A tyrosine on a helix of ribonuclease VapC21, from Mycobacterium tuberculosis, marked the site addressed here by an antibody Fv. All structures and binding outcomes came from computational prediction, and none was measured experimentally.

Target sequence: MTTRYLLDKSAAYRAHLPAVRHRLEPLMERGLLARCGITDLEFGVSARSREDHRTLGTYRRDALEYVNTPDTVWVRAWEIQEALTDKGFHRSVKIPDLIIAAVAEHHGIPVMHYDQDFERIAAITRQPVEWVVAPGTA

Starting Fv: VH: QVQLQQWGAGLLKPSETLSLTCAVYGGLDELYLWSWIRQPPGKGLEWIGEIDHDGNPNYNPSLKSRVTMSVDTSKNQFSLKVSSVTAADTAVYFCARKFALFRPFNVWGKGTTVTVSS VL: QSVLTQPPSASGTPGQRVSISCSGSSSKLEKASVWWYQQLPGTAPKLLIFFNTLRPSGVPDRFSGSKSGTSASLAISGLRSEDEADYYCAAYVSDTKPWVFGTGTKVTVL

Computed backbone of the complex, before any changes:
């Protein structure tokens, strides 16, 4: 299996949990986890100093495969948000999650997550999304 | 500017309990696991165990029966106890921070020399 | 067994290439990734290589890692006097035998 995954912070931030680590480690070792500009920025919020920010960025760039965010992603994210209004989810689905989903859709790779936002988006787009572990267990 | 400062008693008699503490400047969070690693004189590194910010430990099976780790989130500290020490426990003991996702030990304390005498 | 064997020493003159092997007796090392650490005298270890071949920013490109089967290697090209240190490989073998460090190699610059 050579499926790449766009890694969302909701999964990455749970890597201290053994079940999540067991799921992510083989993918990391094979270079099958991807990053994009928005996921980099969200991860960078966790830094506690300039040096910590540089260190976090270095490990991400060295360990995760970069996928770009073309201009069409912004248009697509808007269209997804419009469709979410039919069920009122446009107020609850976070803006970064719209962009992450649109990037993943553009590149044809699933989102690896632990956030219901991606299930709501996938109900519209029919793109693959995957819980890193069963919901309610982390 | 994450720093680890460690302390504890450095000279013990056989059968006593080794107790070390590591303070985490910058705080404890879910991105990291907090570890103890030791190095006997003239020998290599031995991983003792790790603990998450909620206090869930994972120990080296060869030491598990004698090792206890704990977290005090109010003080941003984590601690190591090793019971029933012998001369084989003489080592420099390091606390260290590990990325949970990327797994390298990227921040280390300066080490505490522990000697078990007869 | 969860022992990673390294040569106890390696040496070279300035500018030469020194290579350090790291080998395991277990088939599980074949599937595990290897980390390399440098330890200068009286200091804590410093990460040189992670996930077999990746070099963190700030580590000179004369340090390189490779892995084939149950054997891994750290190479130091363009050897310098400041490279005189102890070098350790490390691997995460299984959930029941976490982190294993190698026996260590003292590199001497002649």
């Amino acid at each position: 299996m050579t499926t790449r995954y766009l890694l969302d912070k909701s999964a990455a931030y749970r890597a201290h949990l053994p079940a999540v680590r067991h799921r992510l480690e083989p993918l990391m070792e094979r270079g099958l986890l991807a990053r994009c500009g928005i996921t980099d920025l969200e991860f960078g919020v966790s830094a506690r100093s300039r040096e910590d920010h540089r260190t976090l960025g270095t490990y991400r760039r060295d360990a995760l495969e970069y996928v770009n965010t073309p201009d069409t992603v912004w248009v697509r994210a808007w269209e997804i948000q419009e469709a979410l209004t039919d069920k009122g989810f446009h107020r609850s689905v976070k803006i970064p999650d719209l962009i992450i989903a649109a990037v993943a859709e553009h590149h044809g790779i699933p989102v690896m997550h632990y956030d219901q936002d991606f299930e709501r988006i996938a109900a519209i787009t029919r793109q693959p999304v995957e819980w890193v572990v069963a919901p309610g267990t982390a | 500017q994450v720093q680890l400062q460690q302390w504890g008693a450095g000279l013990l008699k056989p059968s006593e309990t080794l107790s070390l503490t590591c303070a985490v400047y910058g705080g404890l969070d879910e991105l990291y696991l907090w570890s103890w690693i030791r190095q006997p004189p003239g020998k290599g590194l031995e991983w003792i165990g790790e603990i998450d910010h909620d206090g869930n430990p994972n120990y080296n099976p060869s030491l598990k029966s004698r090792v206890t780790m704990s977290v005090d989130t109010s003080k941003n500290q984590f601690s190591l106890k090793v019971s029933s020490v012998t001369a084989a426990d003489t080592a420099v003991y390091f606390c260290a921070r590990k990325f949970a996702l990327f797994r390298p030990f990227n921040v280390w304390g300066k080490g505490t020399t522990v000697t078990v005498s007869s | 067994q969860s022992v990673l064997t390294q040569p106890p020493s390696a040496s070279g003159t300035p500018g030469q290439r020194v290579s350090i092997s790291c080998s395991g007796s277990s088939s599980k090392l074949e599937k595990a990734s290897v980390w390399w650490y440098q330890q200068l005298p009286g200091t804590a270890p410093k990460l040189l290589i992670f996930f077999n071949t990746l070099r963190p920013s700030g580590v000179p490109d004369r340090f390189s890692g490779s892995k084939s089967g149950t054997s891994a290697s750290l190479a130091i090209s363009g050897l310098r006097s400041e490279d005189e240190a102890d070098y350790y490989c490390a691997a995460y073998v299984s959930d029941t035998k976490p982190w294993v460090f190698g026996t260590g190699t003292k590199v001497t610059v002649l």

Numbering is sequential along each chain and follows no antibody scheme. At the start, that tyrosine, target Y59, met both CDR-H3 and the light-chain framework. Each mutant was compared with the parent sequence, meaning the best design up to that point.

## Heavy-chain E50A

With heavy-chain E50A, predicted binding was severely compromised. The CDR-H2 glutamate had only grazed target R21, yet the mutant could not be placed reliably on the target. So faint a contact did not explain the loss, although the glutamate may have supported nearby loops. The swap was dropped.

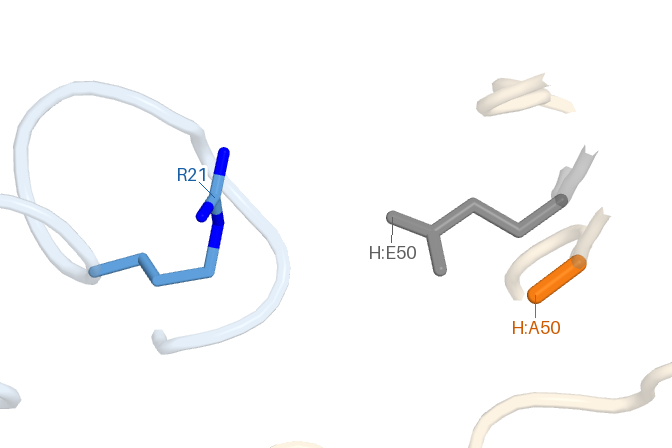
Heavy-chain E50A beside target R21, with the old side chain gray, the new one orange and target residues blue. Throughout, dashed lines are the polar contacts of just the one model drawn; the text follows the consensus of the predictions, so the two can differ.

## Heavy-chain N106W

The heavy-chain N106W mutant showed essentially unchanged predicted binding. The CDR-H3 asparagine had brushed target T55 and Y59. Tryptophan rested against T55, but light-chain L54 lost contact with target D62, perhaps offsetting the gain. The parent sequence was retained.

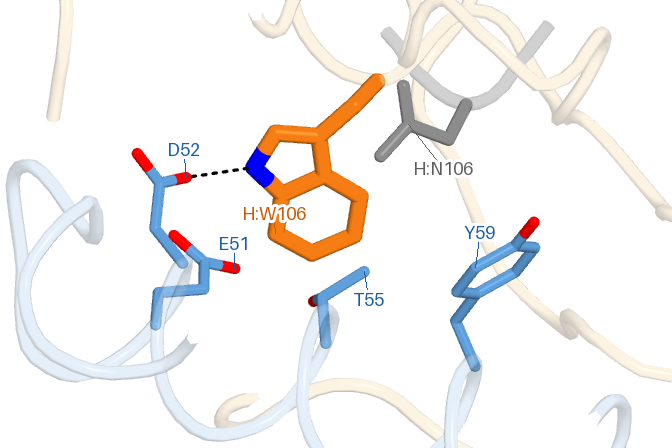
Heavy-chain N106W with target E51, D52, T55 and Y59.

## Heavy-chain N56R and light-chain F51Y

In the model, heavy-chain N56R with light-chain F51Y left the binder about as sticky as before. The CDR-H2 arginine reached target L17, where asparagine had made no lasting contact, and the CDR-L2 tyrosine lay against target M28 and E29 as phenylalanine had. Additional contacts, including a salt bridge from light-chain D95 to target R21, brought no net benefit. Neither swap was kept.

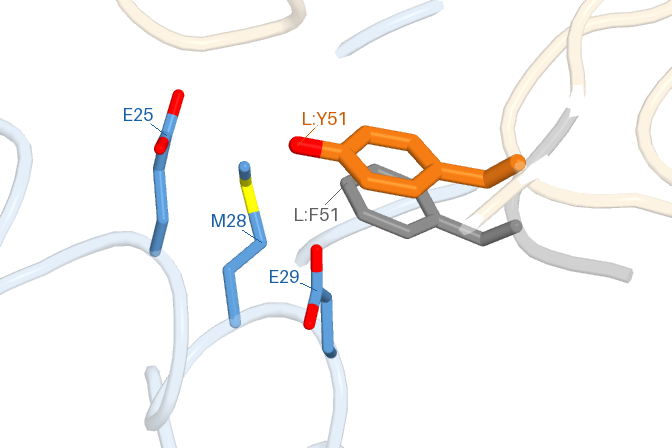
Light-chain F51Y with target E25, M28 and E29.

## Heavy-chain L101Q

As for heavy-chain L101Q, the binder ended up with far worse predicted binding. The CDR-H3 leucine had nestled against target A15, L24 and M28, whereas the mutant found no dependable binding position. This nonpolar patch probably offered an amide little compensation for shedding its water. Leucine stayed.

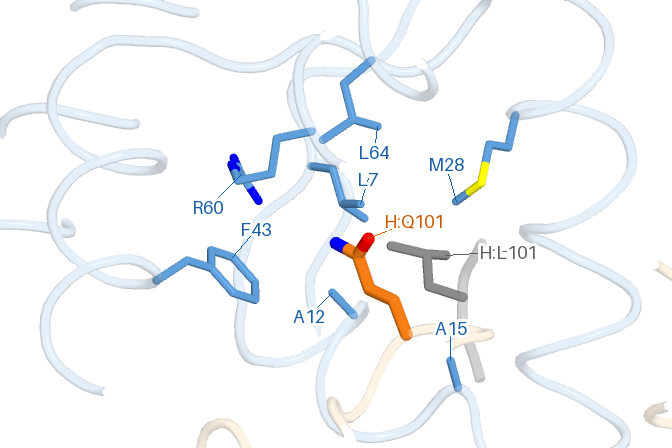
Heavy-chain L101Q with target residues including L7, A12, A15 and M28.

## Heavy-chain F99Q and F102M, light-chain D95Y

Following heavy-chain F99Q and F102M and light-chain D95Y, the modelled complex showed greatly impaired binding. In CDR-H3, F99 had contacted target L56 and Y59, while F102 had spanned target M28, F43, Y59, R60 and A63. The CDR-L3 aspartate had only skimmed target H22. Removing both rings from a largely hydrophobic surface plausibly explained why the mutant lacked a reliable orientation, but no swap could be blamed individually. All were discarded.

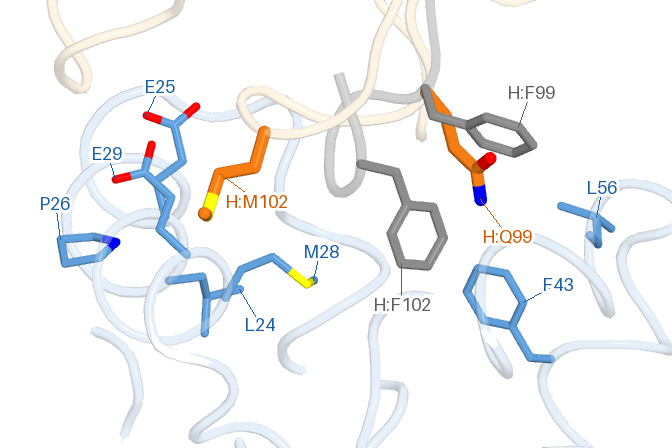
Heavy-chain F102M and F99Q, laid onto the earlier design's pose, near target M28, F43 and L56.

## Light-chain F51Y and L54K

When light-chain F51Y and L54K were combined, predicted binding improved. In CDR-L2, position 51 went from resting on target M28 and E29 to lightly touching M28 and A63, while lysine lay against target D62 as leucine had. A positive charge may have suited this acidic neighbourhood, but no salt bridge appeared, and the contacts left the gain unexplained. Both swaps entered the parent sequence.

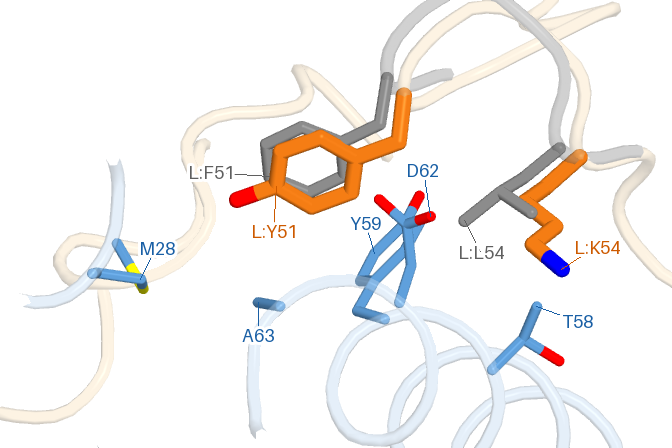
Light-chain F51Y and L54K near target M28, D62 and A63, with the old binder laid onto the new pose.

## Heavy-chain L28F, L31D and N106D

The mutant carrying heavy-chain L28F, L31D and N106D showed sharply reduced predicted binding. In CDR-H1, L28 had made no consistent contact and L31 had leaned on target Y13, while N106 in CDR-H3 had grazed target Y59. No trustworthy complex emerged afterwards. Placing a carboxylate against an aromatic ring was one plausible cause, though the swaps were not separated. None was retained.

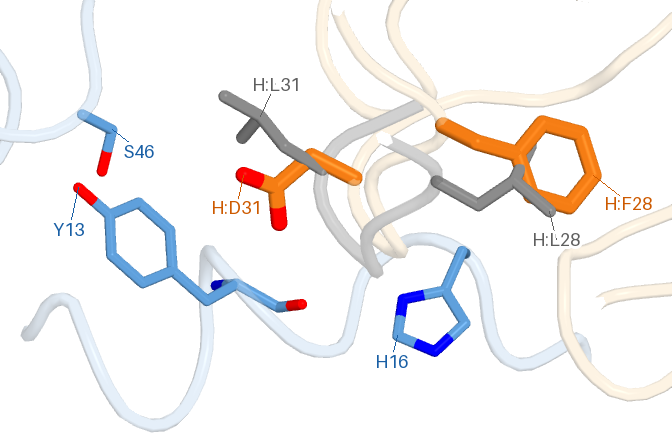
Heavy-chain L31D and L28F with target Y13, H16 and S46.

## Heavy-chain R103Q, light-chain N52S and K97V

Heavy-chain R103Q with light-chain N52S and K97V rendered the binder stickier in the prediction. The CDR-H3 arginine gave up salt bridges to target E25 and E29, leaving a glutamine that just reached target A15. The new CDR-L2 serine hydrogen-bonded to target E29, where asparagine had made no stable contact, and the light-chain S33 contact with target E25 gained a backbone hydrogen bond. Position 97 in CDR-L3 remained unengaged. The light chain thus appeared to take over the acidic pair, although the credit could not be divided. All three swaps were carried forward.

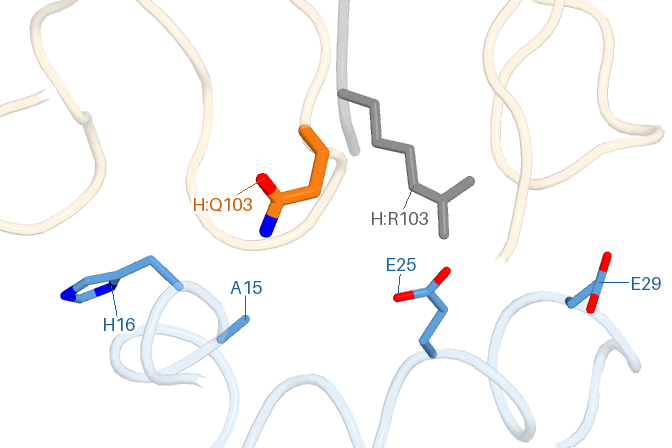
Heavy-chain R103Q with target A15, H16, E25 and E29.

## Heavy-chain G27E and light-chain F50Y

With heavy-chain G27E and light-chain F50Y, the binder ended up binding worse in the model. The CDR-H1 glutamate turned a faint contact with target R48 into a salt bridge. The framework ring, previously against target D62 and A63, now met Y59 and hydrogen-bonded to D62. However, backbone hydrogen bonds linking heavy-chain L28 to target R48 and light-chain S33 to target E25 disappeared, possibly outweighing those gains. The parent sequence stood.

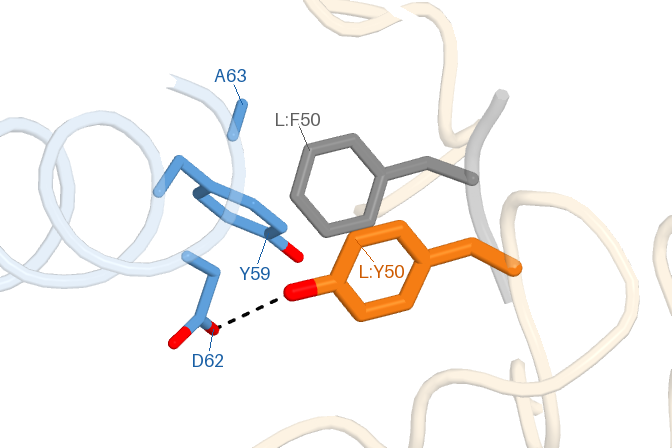
Light-chain F50Y with target Y59, D62 and A63.

## Light-chain K54M

Following light-chain K54M, the complex showed little change in computed binding. Lysine had by now settled against target A63, and methionine touched both A63 and M28. Elsewhere, CDR-H1 gained hydrogen bonds to target S46, while light-chain K67 lost its salt bridge to target E29. A charge at light-chain position 54 therefore seemed dispensable, but lysine was kept.

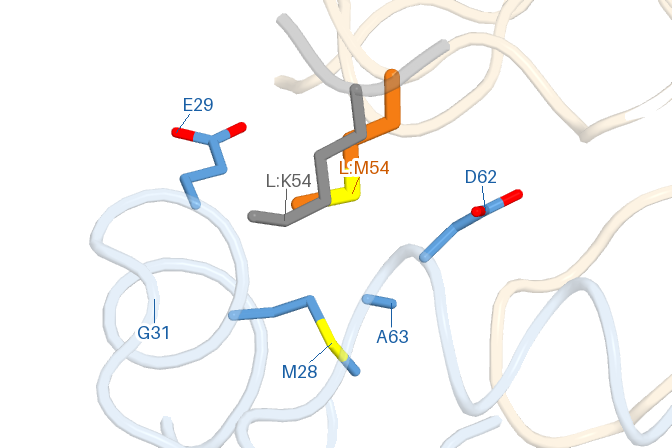
Light-chain K54M near target M28, E29, D62 and A63.

## Heavy-chain F99V and light-chain S94H

Once heavy-chain F99V and light-chain S94H were made, binding was predicted to improve. The CDR-H3 valine released target Y59 but held L56, suggesting that a smaller hydrophobic residue sufficed. The CDR-L3 histidine settled against target R21 and H22, where serine had scarcely reached R21. Either swap could have supplied the gain, and both joined the parent sequence.

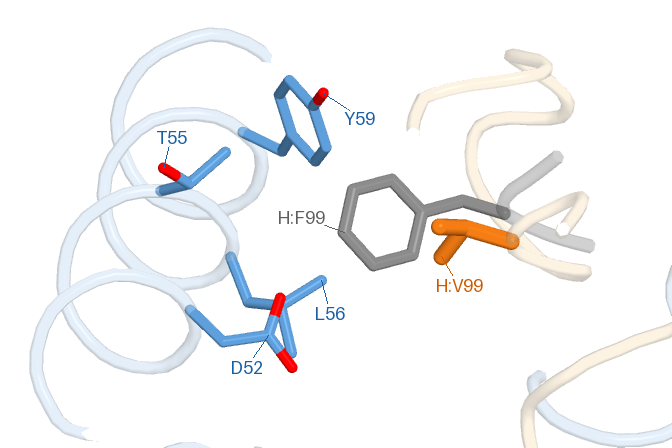
Heavy-chain F99V with target D52, T55, L56 and Y59.

## Heavy-chain A100I and F102I

The heavy-chain A100I and F102I mutant showed roughly unchanged predicted binding. In CDR-H3, I100 replaced alanine's marginal contacts with closer ones to target Y13, A15 and H16. I102 kept target F43, Y59 and A63 and added L64, but lost M28 and R60. Added bulk at one position may have compensated for less at the other. Neither swap was adopted.

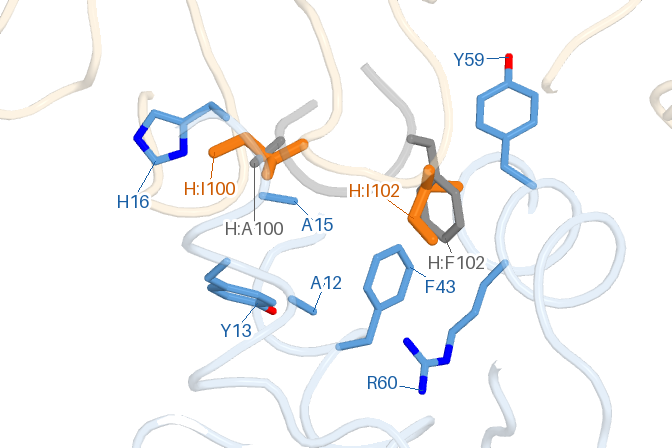
Heavy-chain F102I and A100I near target Y13, A15, H16, F43 and Y59.

## Heavy-chain L31N and F102I

Heavy-chain L31N with F102I made the modelled binder less sticky. The CDR-H1 asparagine retained target Y13 and S46 but lost leucine's contacts with F43 and L56. The CDR-H3 isoleucine kept only target Y59. Because F102I had been tolerated alongside A100I, the loss might have reflected the polar asparagine, the absence of that compensating bulk, or both. The swaps were dropped.

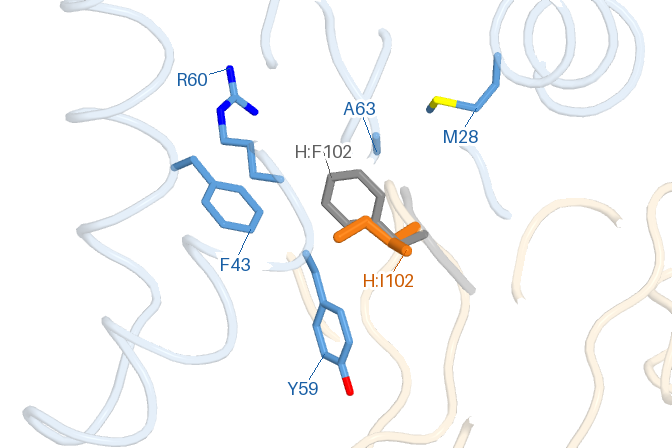
Heavy-chain F102I with target M28, F43, Y59, R60 and A63.

## Heavy-chain L28F

As for heavy-chain L28F alone, the binder ended up with better predicted binding. Both leucine and phenylalanine merely brushed target R48, so direct contacts did not explain the gain. The CDR-H1 swap may have shifted how the Fv sat: light-chain S52 and S57 regained hydrogen bonds to target E29 and D62, respectively, while some contacts with target Y59 lapsed. The swap was kept, and the result pointed to heavy-chain L31D or N106D as likelier causes of the earlier loss involving L28F.

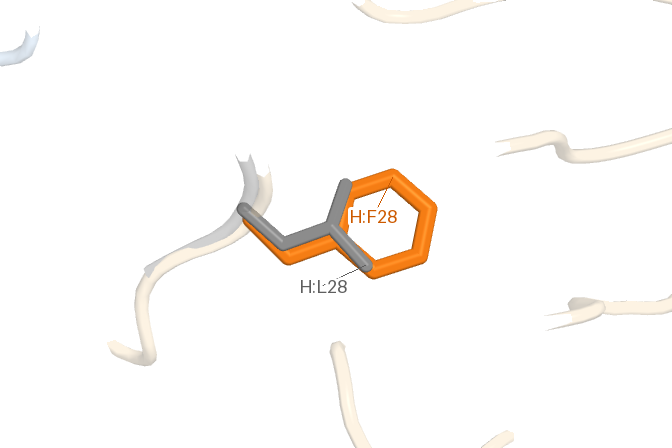
Heavy-chain L28F, with no target residue close enough to be drawn.

## The final design and the target's preferences

The best design carried heavy-chain L28F, F99V and R103Q with light-chain F51Y, N52S, L54K, S94H and K97V. Its predicted binding was far better than that of the starting Fv, and its interface was modelled with confidence.

Final Fv: VH: QVQLQQWGAGLLKPSETLSLTCAVYGGFDELYLWSWIRQPPGKGLEWIGEIDHDGNPNYNPSLKSRVTMSVDTSKNQFSLKVSSVTAADTAVYFCARKVALFQPFNVWGKGTTVTVSS VL: QSVLTQPPSASGTPGQRVSISCSGSSSKLEKASVWWYQQLPGTAPKLLIFYSTKRPSGVPDRFSGSKSGTSASLAISGLRSEDEADYYCAAYVHDTVPWVFGTGTKVTVL

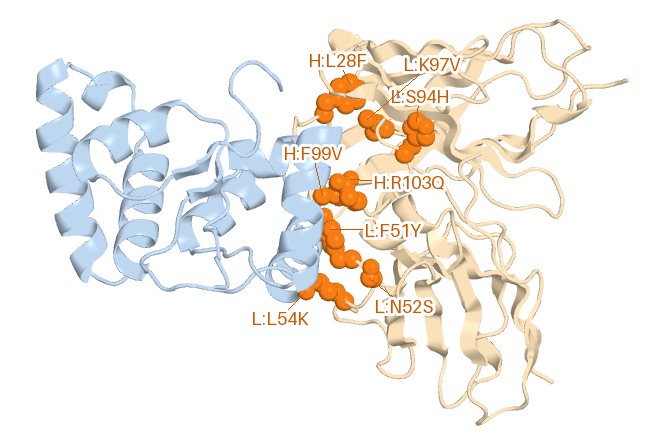
The final complex, with the target pale blue, the binder pale orange and side chains that differ from the start as orange spheres.

The predictions favored a hydrophobic centre, with heavy-chain L101 against target A15 and M28, heavy-chain F102 against target F43 and Y59, and heavy-chain L31 against target Y13 and F43. Valine sufficed at heavy-chain position 99, and phenylalanine was preferred to leucine at 28. Around this centre they favored polar partners: heavy-chain Y32 and R97 for target D52, light-chain S33, S52 and K67 for target E29, and light-chain S57 for target D62.

The predictions argued against replacing heavy-chain E50 with alanine or heavy-chain L101 with glutamine. Less certainly, because the swaps came in groups, they disfavored polar side chains at heavy-chain positions 31 and 99. Extra salt bridges at the rim were no guarantee of better predicted binding.